# Redesigning a nanobody against an Acidobacteriota carrier domain-containing protein

The surface this nanobody covers is a short stretch of helix and loop on a carrier domain-containing protein from Acidobacteriota, where a proline and a valine lie among charged side chains. All structures and binding effects here are computational predictions, with no experimental measurements behind them.

Target sequence: MLDWTMGLDLVEIVMRTEEEFDIEISDPEAEAIKTPGELINFVKTRPEVVRQELKEEEIRNRIWSILEDELGIKREEWTDNSRFIEDMNAG

Starting nanobody: QVQLQESGGGSVQAGGSLRLSCVASGSILDFPLLDWYRQAPGKQRELVAGIFGLLRQEYGDFVKGRFTISRDNAKNTVYLQMDSLKPEDTAVYYCAAYRINPDGNVDVYWGHGTQVTVSS

Folding the sequences together gives this model.
Amino acid sequence: MLDWTMGLDLVEIVMRTEEEFDIEISDPEAEAIKTPGELINFVKTRPEVVRQELKEEEIRNRIWSILEDELGIKREEWTDNSRFIEDMNAG
Amino acid sequence: QVQLQESGGGSVQAGGSLRLSCVASGSILDFPLLDWYRQAPGKQRELVAGIFGLLRQEYGDFVKGRFTISRDNAKNTVYLQMDSLKPEDTAVYYCAAYRINPDGNVDVYWGHGTQVTVSS
């Protein structure tokens, strides 16, 4: 089942990630991403991103900046394994 | 140190075909992304085709079904079959191989290029 069952925060996180890295994330792909770690892994293996030759730490830093902005959180209080909906209240 | 060597360039009449080869000095299985680029005089280098992993192929919009990228892992070779060539395809063609290291850094290796010239 696709996409509009996602919360507004998650939709905005996905849209900002697409903008930041110049990639497209399909609705099924977005639905499968439940944690910051999963988003980072998805982005870092995209051909468009591999061609940019970005270091993983740079990718991680940009993604956590988006998460802090959209969720109103502090990065140090959470982990790559924290679940957007269940733990971080991104619904 | 990985070395890439392109071959198969040359001169051809419009409508003709060429097959480019890129031979790696090591296994191409080490590279999750393998690309062909081209650069014409006075223009920026542009992506022609890429293979990501084993199955995902990508092409620049200008290709419009005329080119096919493929790989032969046993020969450590990437190919670009170029059909229905146009004068606009005149350029130096480069292969590139991308390695994703365990630390997350990406290394890219470039060939020296092969000239393709298409006469009207």

Numbering is sequential along each chain and follows no antibody scheme. At the start, binder Leu33 in CDR1 lies against target Pro47, Val50 and Arg51, with binder Phe52 (CDR2) and Tyr98 (CDR3) sharing that patch. Target Arg51 also forms salt bridges with binder Asp35 and Glu58, while CDR3 reaches target Glu53 and Lys55.

Every substitution is in the binder. Each design is built from and compared with the baseline, meaning the best design so far. Substitutions arrive together, so explanations for any single one are inferences.

## Asp35→Tyr + Gly104→Leu + Val106→Thr

Flag on Asp35→Tyr + Gly104→Leu + Val106→Thr: a large predicted affinity loss. No reliable pose emerges, so only the old contacts can guide us. Tyrosine cannot replace the salt bridge from binder Asp35 to target Arg51, a plausible cause. In CDR3, leucine adds bulk where glycine grazes target Leu54, Lys55 and Glu56, and threonine puts a hydroxyl near target Glu53. The starting nanobody remains the baseline.

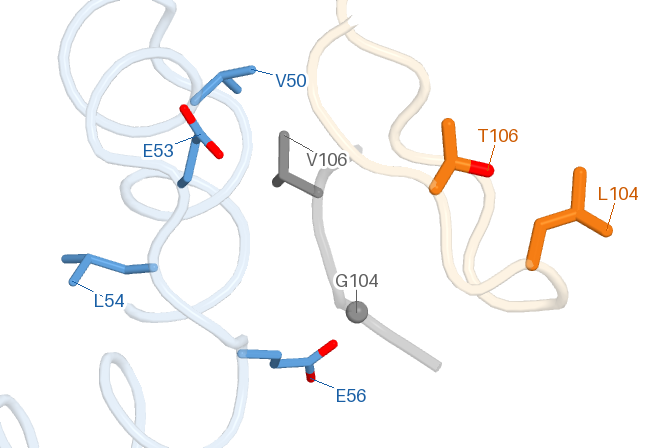
Gly104→Leu + Val106→Thr overlaid on the earlier pose, with old side chains gray, new ones orange, and target Val50, Glu53, Leu54 and Glu56 blue. Each close-up shows one of several predicted models, with close polar atoms joined by dashes; some don't hold up in repeat predictions, and the text doesn't count them.

## Arg56→Gly + Asn105→Met + Val108→Ser

With Arg56→Gly + Asn105→Met + Val108→Ser, the predicted association with the target improves. Removing binder Arg56 from CDR2 takes a positive charge away from target Arg46. In CDR3, Ser108 hydrogen-bonds to target Glu53, which valine merely rests against, and Met105 keeps the contact with target Lys55. Less repulsion and a better partner for the carboxylate could both help. All three substitutions carry forward.

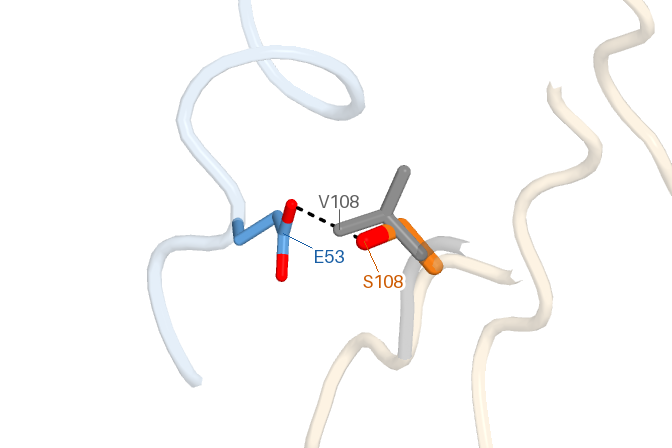
Val108→Ser beside target Glu53.

## Phe52→Trp + Gly104→Asn + Ser108→Leu

Flagging Phe52→Trp + Gly104→Asn + Ser108→Leu: predicted to be looser than the baseline. Tryptophan still meets target Pro47, but leucine cannot hydrogen-bond to target Glu53 as serine does. The baseline's backbone hydrogen bond between binder Gly104 and target Glu56 also goes, with Asn104 only brushing target Lys55. These lost bonds may explain the decline, and the baseline stands.

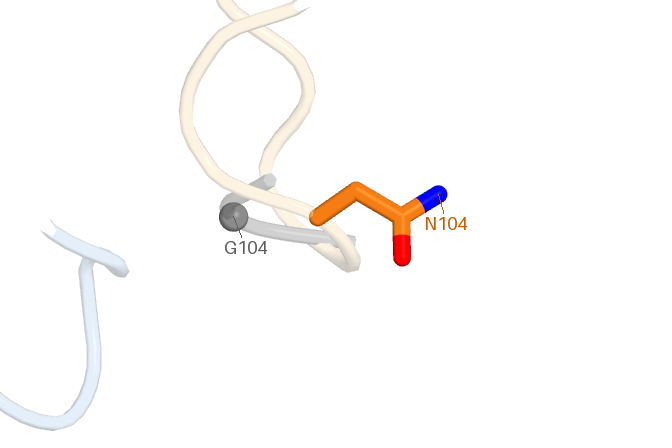
Gly104→Asn, with the old binder overlaid on the new pose and no target residue near enough to draw.

## Leu33→Asp + Tyr98→Gln + Ser108→Asn

Flag on Leu33→Asp + Tyr98→Gln + Ser108→Asn: a steep fall in computed affinity. The complex cannot be placed with confidence. In the baseline, binder Leu33 and Tyr98 cover target Val50 and Arg51, so polar replacements probably spoil that packing, especially a carboxylate facing target Pro47 and Val50. Whether Asn108 keeps the bond to target Glu53 is unknown.

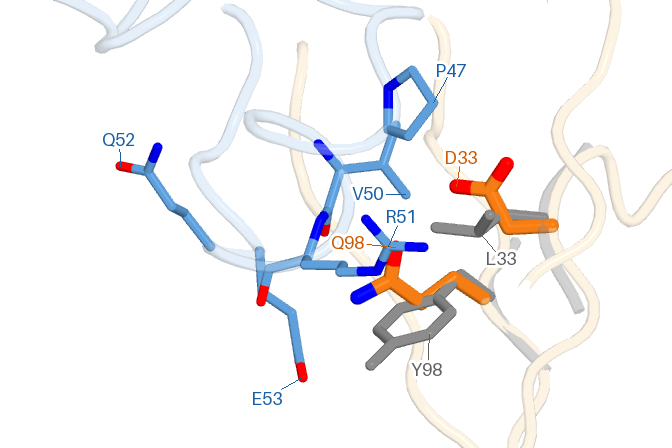
Leu33→Asp + Tyr98→Gln overlaid on the earlier pose, near target Pro47, Val50, Arg51 and Glu53.

## Phe52→Gly + Tyr98→Asp + Val106→Asn

With Phe52→Gly + Tyr98→Asp + Val106→Asn, the modelled association deteriorates sharply. There is no dependable pose to inspect. Glycine removes the ring on target Pro47, and aspartate removes the one on target Val50 and Arg51 while possibly repelling target Glu53. Asparagine replaces a valine touching that same glutamate. Lost aromatic packing is a reasonable suspect, and nothing is kept.

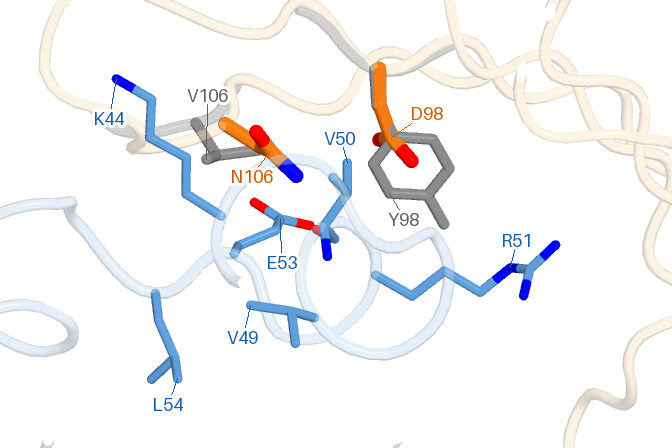
Tyr98→Asp + Val106→Asn overlaid on the earlier pose, near target Lys44, Val50, Arg51 and Glu53.

## Ile100→Phe + Pro102→Asp + Met105→Asp

Flagging Ile100→Phe + Pro102→Asp + Met105→Asp: predicted to be tighter than the baseline. All three sit in CDR3. Where isoleucine reaches only target Thr45, the larger Phe100 also lies against target Lys44. Binder Asp105 keeps methionine's contact with target Lys55, adds a salt bridge to it, and hydrogen-bonds to the backbone of target Glu56. Position 102 makes no lasting contact before or after.

Nearby, binder Gly104 switches its backbone hydrogen bond from target Glu56 to Lys44, and binder Val106 picks up target Val50. Broader packing and charge pairing probably share the credit. This becomes the baseline.

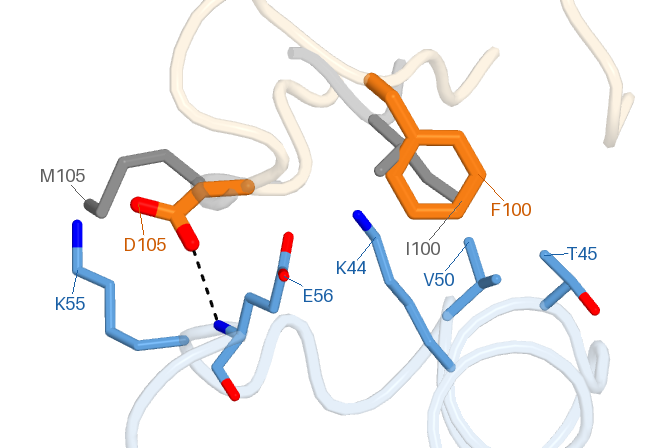
Ile100→Phe + Met105→Asp with target Lys44, Thr45, Val50, Lys55 and Glu56.

## Tyr98→Lys + Phe100→Pro + Gly104→Val

Flag on Tyr98→Lys + Phe100→Pro + Gly104→Val: a large expected affinity loss. Binder Lys98 trades tyrosine's packing for a salt bridge with target Glu53 and a hydrogen bond to the target's Arg51 backbone. Proline leaves target Lys44 and Thr45 for Val50, and valine bonds to the backbone of target Glu56 in place of glycine's link to Lys44. Binder Glu58 also ends up near the like-charged target Glu48. The new polar contacts apparently cannot pay for what is lost.

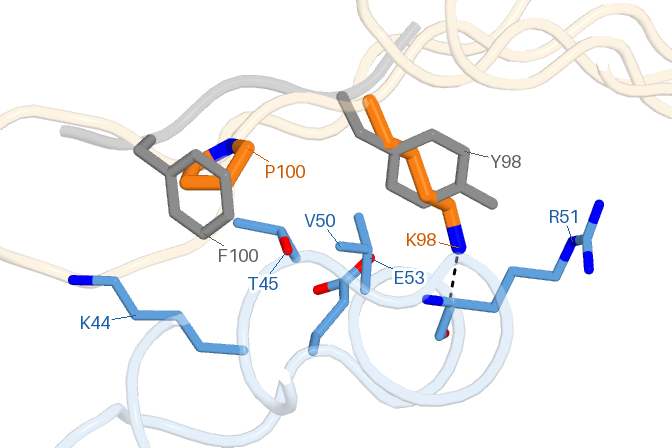
Tyr98→Lys + Phe100→Pro with target Lys44, Thr45, Val50, Arg51 and Glu53.

## Phe100→Tyr + Gly104→Ala + Ser108→Asn

With Phe100→Tyr + Gly104→Ala + Ser108→Asn, the predicted association weakens greatly. Tyrosine hydrogen-bonds to the backbone of target Lys44 but gives up Thr45, alanine rests on target Glu56 without glycine's bond to Lys44, and asparagine still bonds to target Glu53. Binder Asp105 loses its hydrogen bond to target Glu56, and binder Val106 leaves target Val50. Small chemical changes seem able to unsettle much of CDR3.

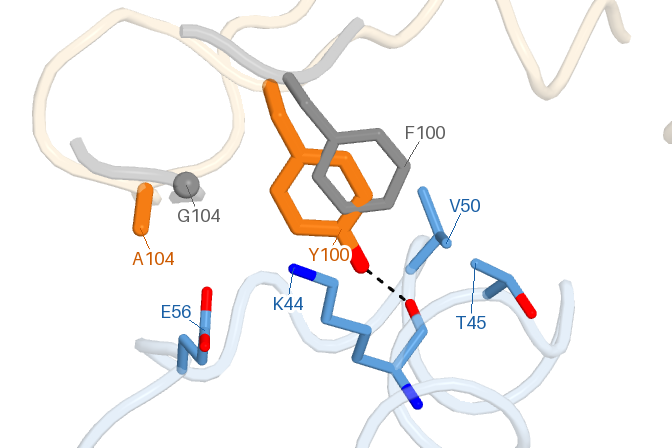
Phe100→Tyr + Gly104→Ala with target Lys44, Thr45, Val50 and Glu56.

## Leu33→Met + Gly104→Trp + Ser108→Arg

Flagging Leu33→Met + Gly104→Trp + Ser108→Arg: computed to be much looser than the baseline. Methionine keeps leucine's partners, arginine forms a salt bridge with target Glu53, and tryptophan lies against target Lys44 and Glu56. However, target Lys44 loses both its hydrogen bond from position 104 and its contact with binder Phe100. Tryptophan may crowd the loop, though the contacts do not fully explain so large a drop.

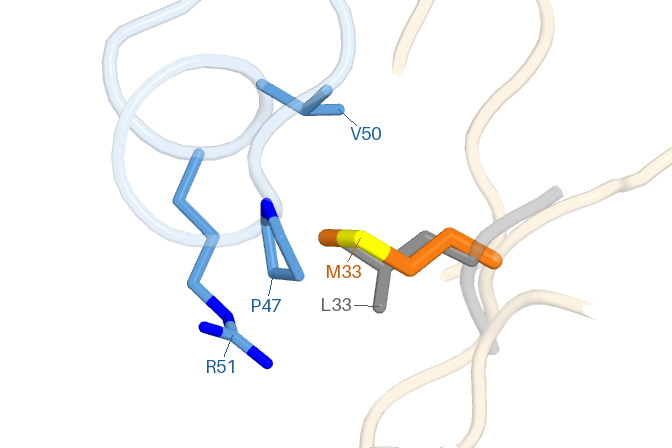
Leu33→Met with target Pro47, Val50 and Arg51.

## Phe52→Thr + Phe100→Ile + Asp105→Asn

Flag on Phe52→Thr + Phe100→Ile + Asp105→Asn: a major predicted affinity loss. Threonine hardly reaches target Pro47, isoleucine keeps target Thr45 but not Lys44, and neutral asparagine loses the salt bridge to target Lys55 and the bond to Glu56. Binder Gly104 and Val106 also let go of target Lys44 and Val50, respectively. The cost is probably spread across CDR2 and CDR3.

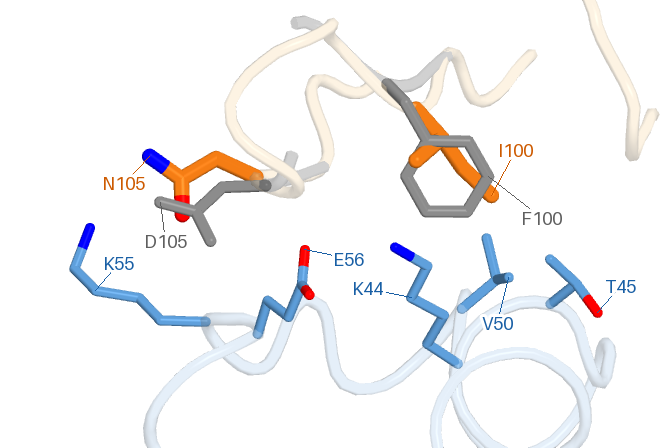
Phe100→Ile + Asp105→Asn with target Lys44, Thr45, Val50, Lys55 and Glu56.

## Leu33→Val + Phe100→Ile + Asp105→Asn

With Leu33→Val + Phe100→Ile + Asp105→Asn, the modelled association deteriorates. The shorter valine touches target Pro47 and Val50 but misses Arg51. CDR3 again loses its hold on target Lys44 and its salt bridge to Lys55. The previous design has the same CDR3 substitutions and falls further, suggesting that Phe52→Thr costs more than Leu33→Val.

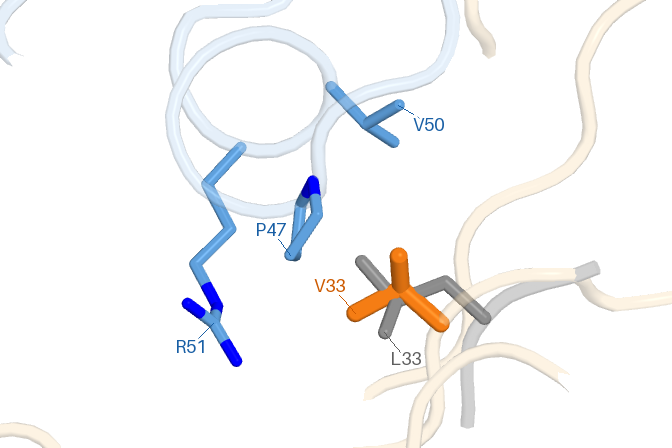
Leu33→Val with target Pro47, Val50 and Arg51.

## Leu33→Val + Arg99→Lys + Asp105→Asn

Flagging Leu33→Val + Arg99→Lys + Asp105→Asn: expected to be looser than the baseline. Valine again falls short of target Arg51, although binder Asp35 now nestles against that arginine. Position 99 in CDR3 has no stable target contact either way. Asparagine keeps the hydrogen bond to target Glu56 here but lacks the charge to pair with Lys55. That missing salt bridge and the reduced packing at position 33 are the likely costs.

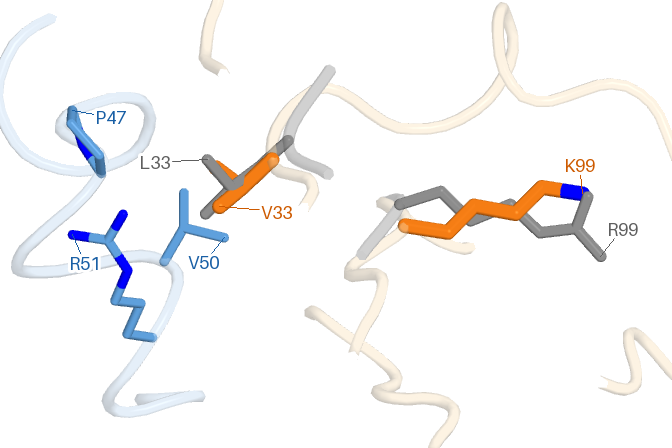
Leu33→Val + Arg99→Lys with target Pro47, Val50 and Arg51.

## Asp35→Glu + Phe52→Asp + Asp105→Glu

Flag on Asp35→Glu + Phe52→Asp + Asp105→Glu: a large computed affinity loss. No trustworthy pose is found. The glutamates preserve charge, but their extra length may not suit the salt bridges to target Arg51 and Lys55. The harsher change chemically is at binder position 52, where a carboxylate replaces the ring covering the nonpolar target Pro47.

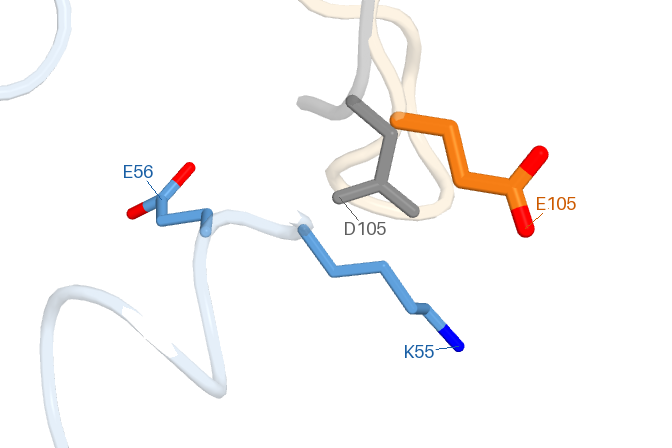
Asp105→Glu with target Lys55 and Glu56.

## Glu58→Ser + Tyr98→Thr + Gly104→Arg

With Glu58→Ser + Tyr98→Thr + Gly104→Arg, the predicted association falls off badly. The binding geometry is uncertain. Serine removes the CDR2 salt bridge to target Arg51, and threonine is probably too small to cover target Val50 and Arg51 as tyrosine does. Arginine brings bulk and positive charge to a position beside target Lys44. Any of these could contribute.

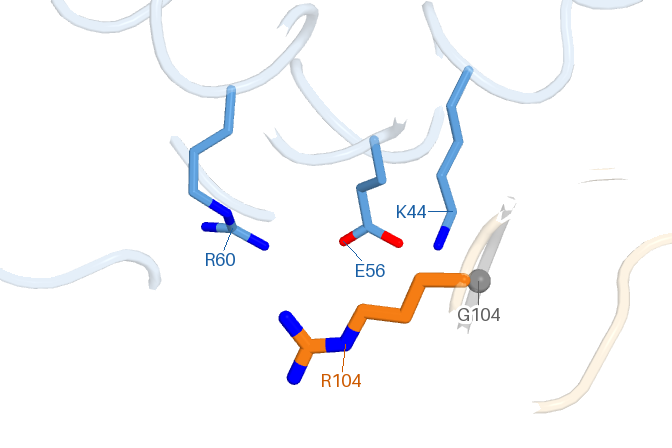
Gly104→Arg with target Lys44, Glu56 and Arg60.

## Leu33→Phe + Asp35→Leu + Tyr98→Arg

Flagging Leu33→Phe + Asp35→Leu + Tyr98→Arg: predicted to be far looser than the baseline. The binder finds no convincing placement. Judging from the old contacts, target Arg51 loses an acidic partner at binder position 35 and could face a positive charge at position 98. Phenylalanine may also overfill leucine's space against target Pro47 and Val50.

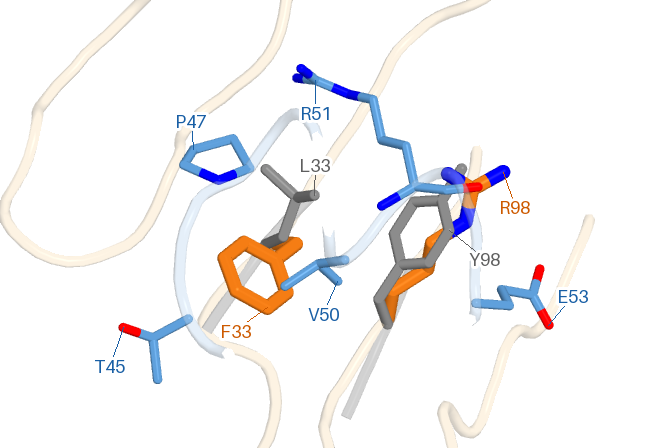
Leu33→Phe + Tyr98→Arg overlaid on the earlier pose, near target Thr45, Pro47, Val50, Arg51 and Glu53.

## Glu58→Asp + Tyr98→Glu + Phe100→Asp

Flag on Glu58→Asp + Tyr98→Glu + Phe100→Asp: a severe drop in expected affinity. The pose is too uncertain to read. The shorter acid at binder position 58 may struggle to reach target Arg51, and both CDR3 rings become carboxylates. Acids might look attractive near target Lys44 and Arg51, but those side chains also have long hydrocarbon stems, which the rings probably suit better.

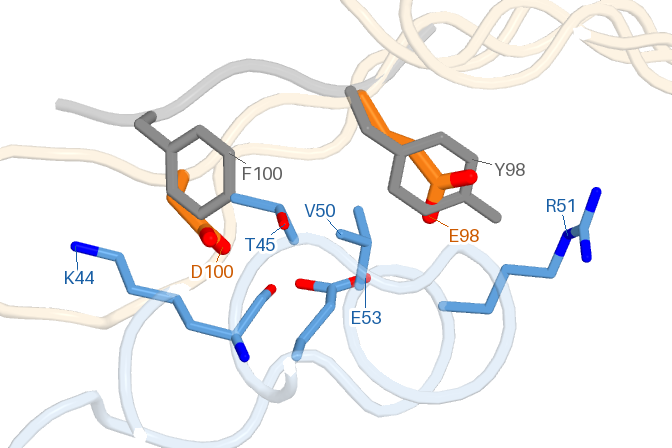
Tyr98→Glu + Phe100→Asp overlaid on the earlier pose, near target Lys44, Thr45, Val50, Arg51 and Glu53.

## Leu33→Val + Phe52→Val + Tyr98→Leu

With Leu33→Val + Phe52→Val + Tyr98→Leu, the computed association weakens. Binder Val33 keeps all of leucine's partners this time, Val52 still meets target Pro47, and binder Phe100 gains target Val50. Binder Leu98, however, retains target Val50 without Arg51. Smaller nonpolar side chains seem to preserve the arrangement while filling it less well, and the baseline is unchanged.

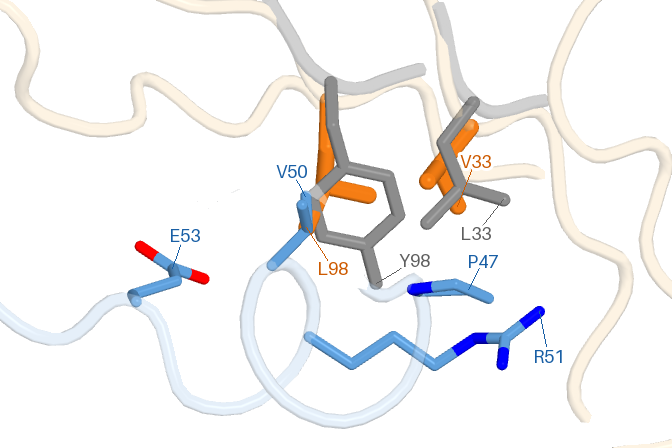
Leu33→Val + Tyr98→Leu with target Pro47, Val50, Arg51 and Glu53.

## What this target wants from a binder

The best design overall carries Arg56→Gly + Ile100→Phe + Pro102→Asp + Asn105→Asp + Val108→Ser, with position 105 passing through methionine on the way. It is predicted to bind far better than the start, with moderate confidence in the modelled interface.

Final nanobody: QVQLQESGGGSVQAGGSLRLSCVASGSILDFPLLDWYRQAPGKQRELVAGIFGLLGQEYGDFVKGRFTISRDNAKNTVYLQMDSLKPEDTAVYYCAAYRFNDDGDVDSYWGHGTQVTVSS

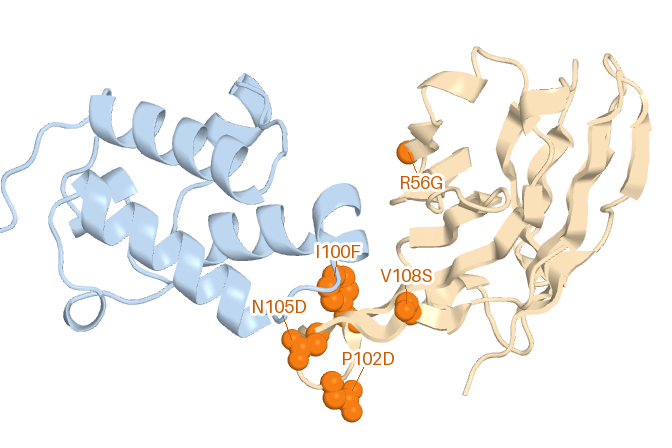
The whole final complex, with the target pale blue, the binder pale orange, and side chains that differ from the start as orange spheres.

The predictions favor a well-filled hydrophobic center, with binder Leu33, Phe52 and Tyr98 covering target Pro47, Val50 and Arg51 between them. That arginine also touches binder framework Leu47 and pairs with the binder's acids, Asp35 and Glu58.

Along CDR3, they favor phenylalanine at 100 against target Lys44 and Thr45, glycine at 104, aspartate at 105 for target Lys55, valine at 106 against target Val50 and Glu53, and a small hydrogen-bond donor at 108 for target Glu53. Binder Gly56 and Asp102 make no lasting contact, and their separate value is untested.

They argue against charged or small polar side chains at binder positions 33, 52 and 98, removing the acids at 35, 58 or 105, and probably a positive charge near target Arg46. Every design that replaces binder Gly104 also fares worse, though always alongside other substitutions. In these predictions, a new salt bridge accompanies a gain only when the surrounding packing survives.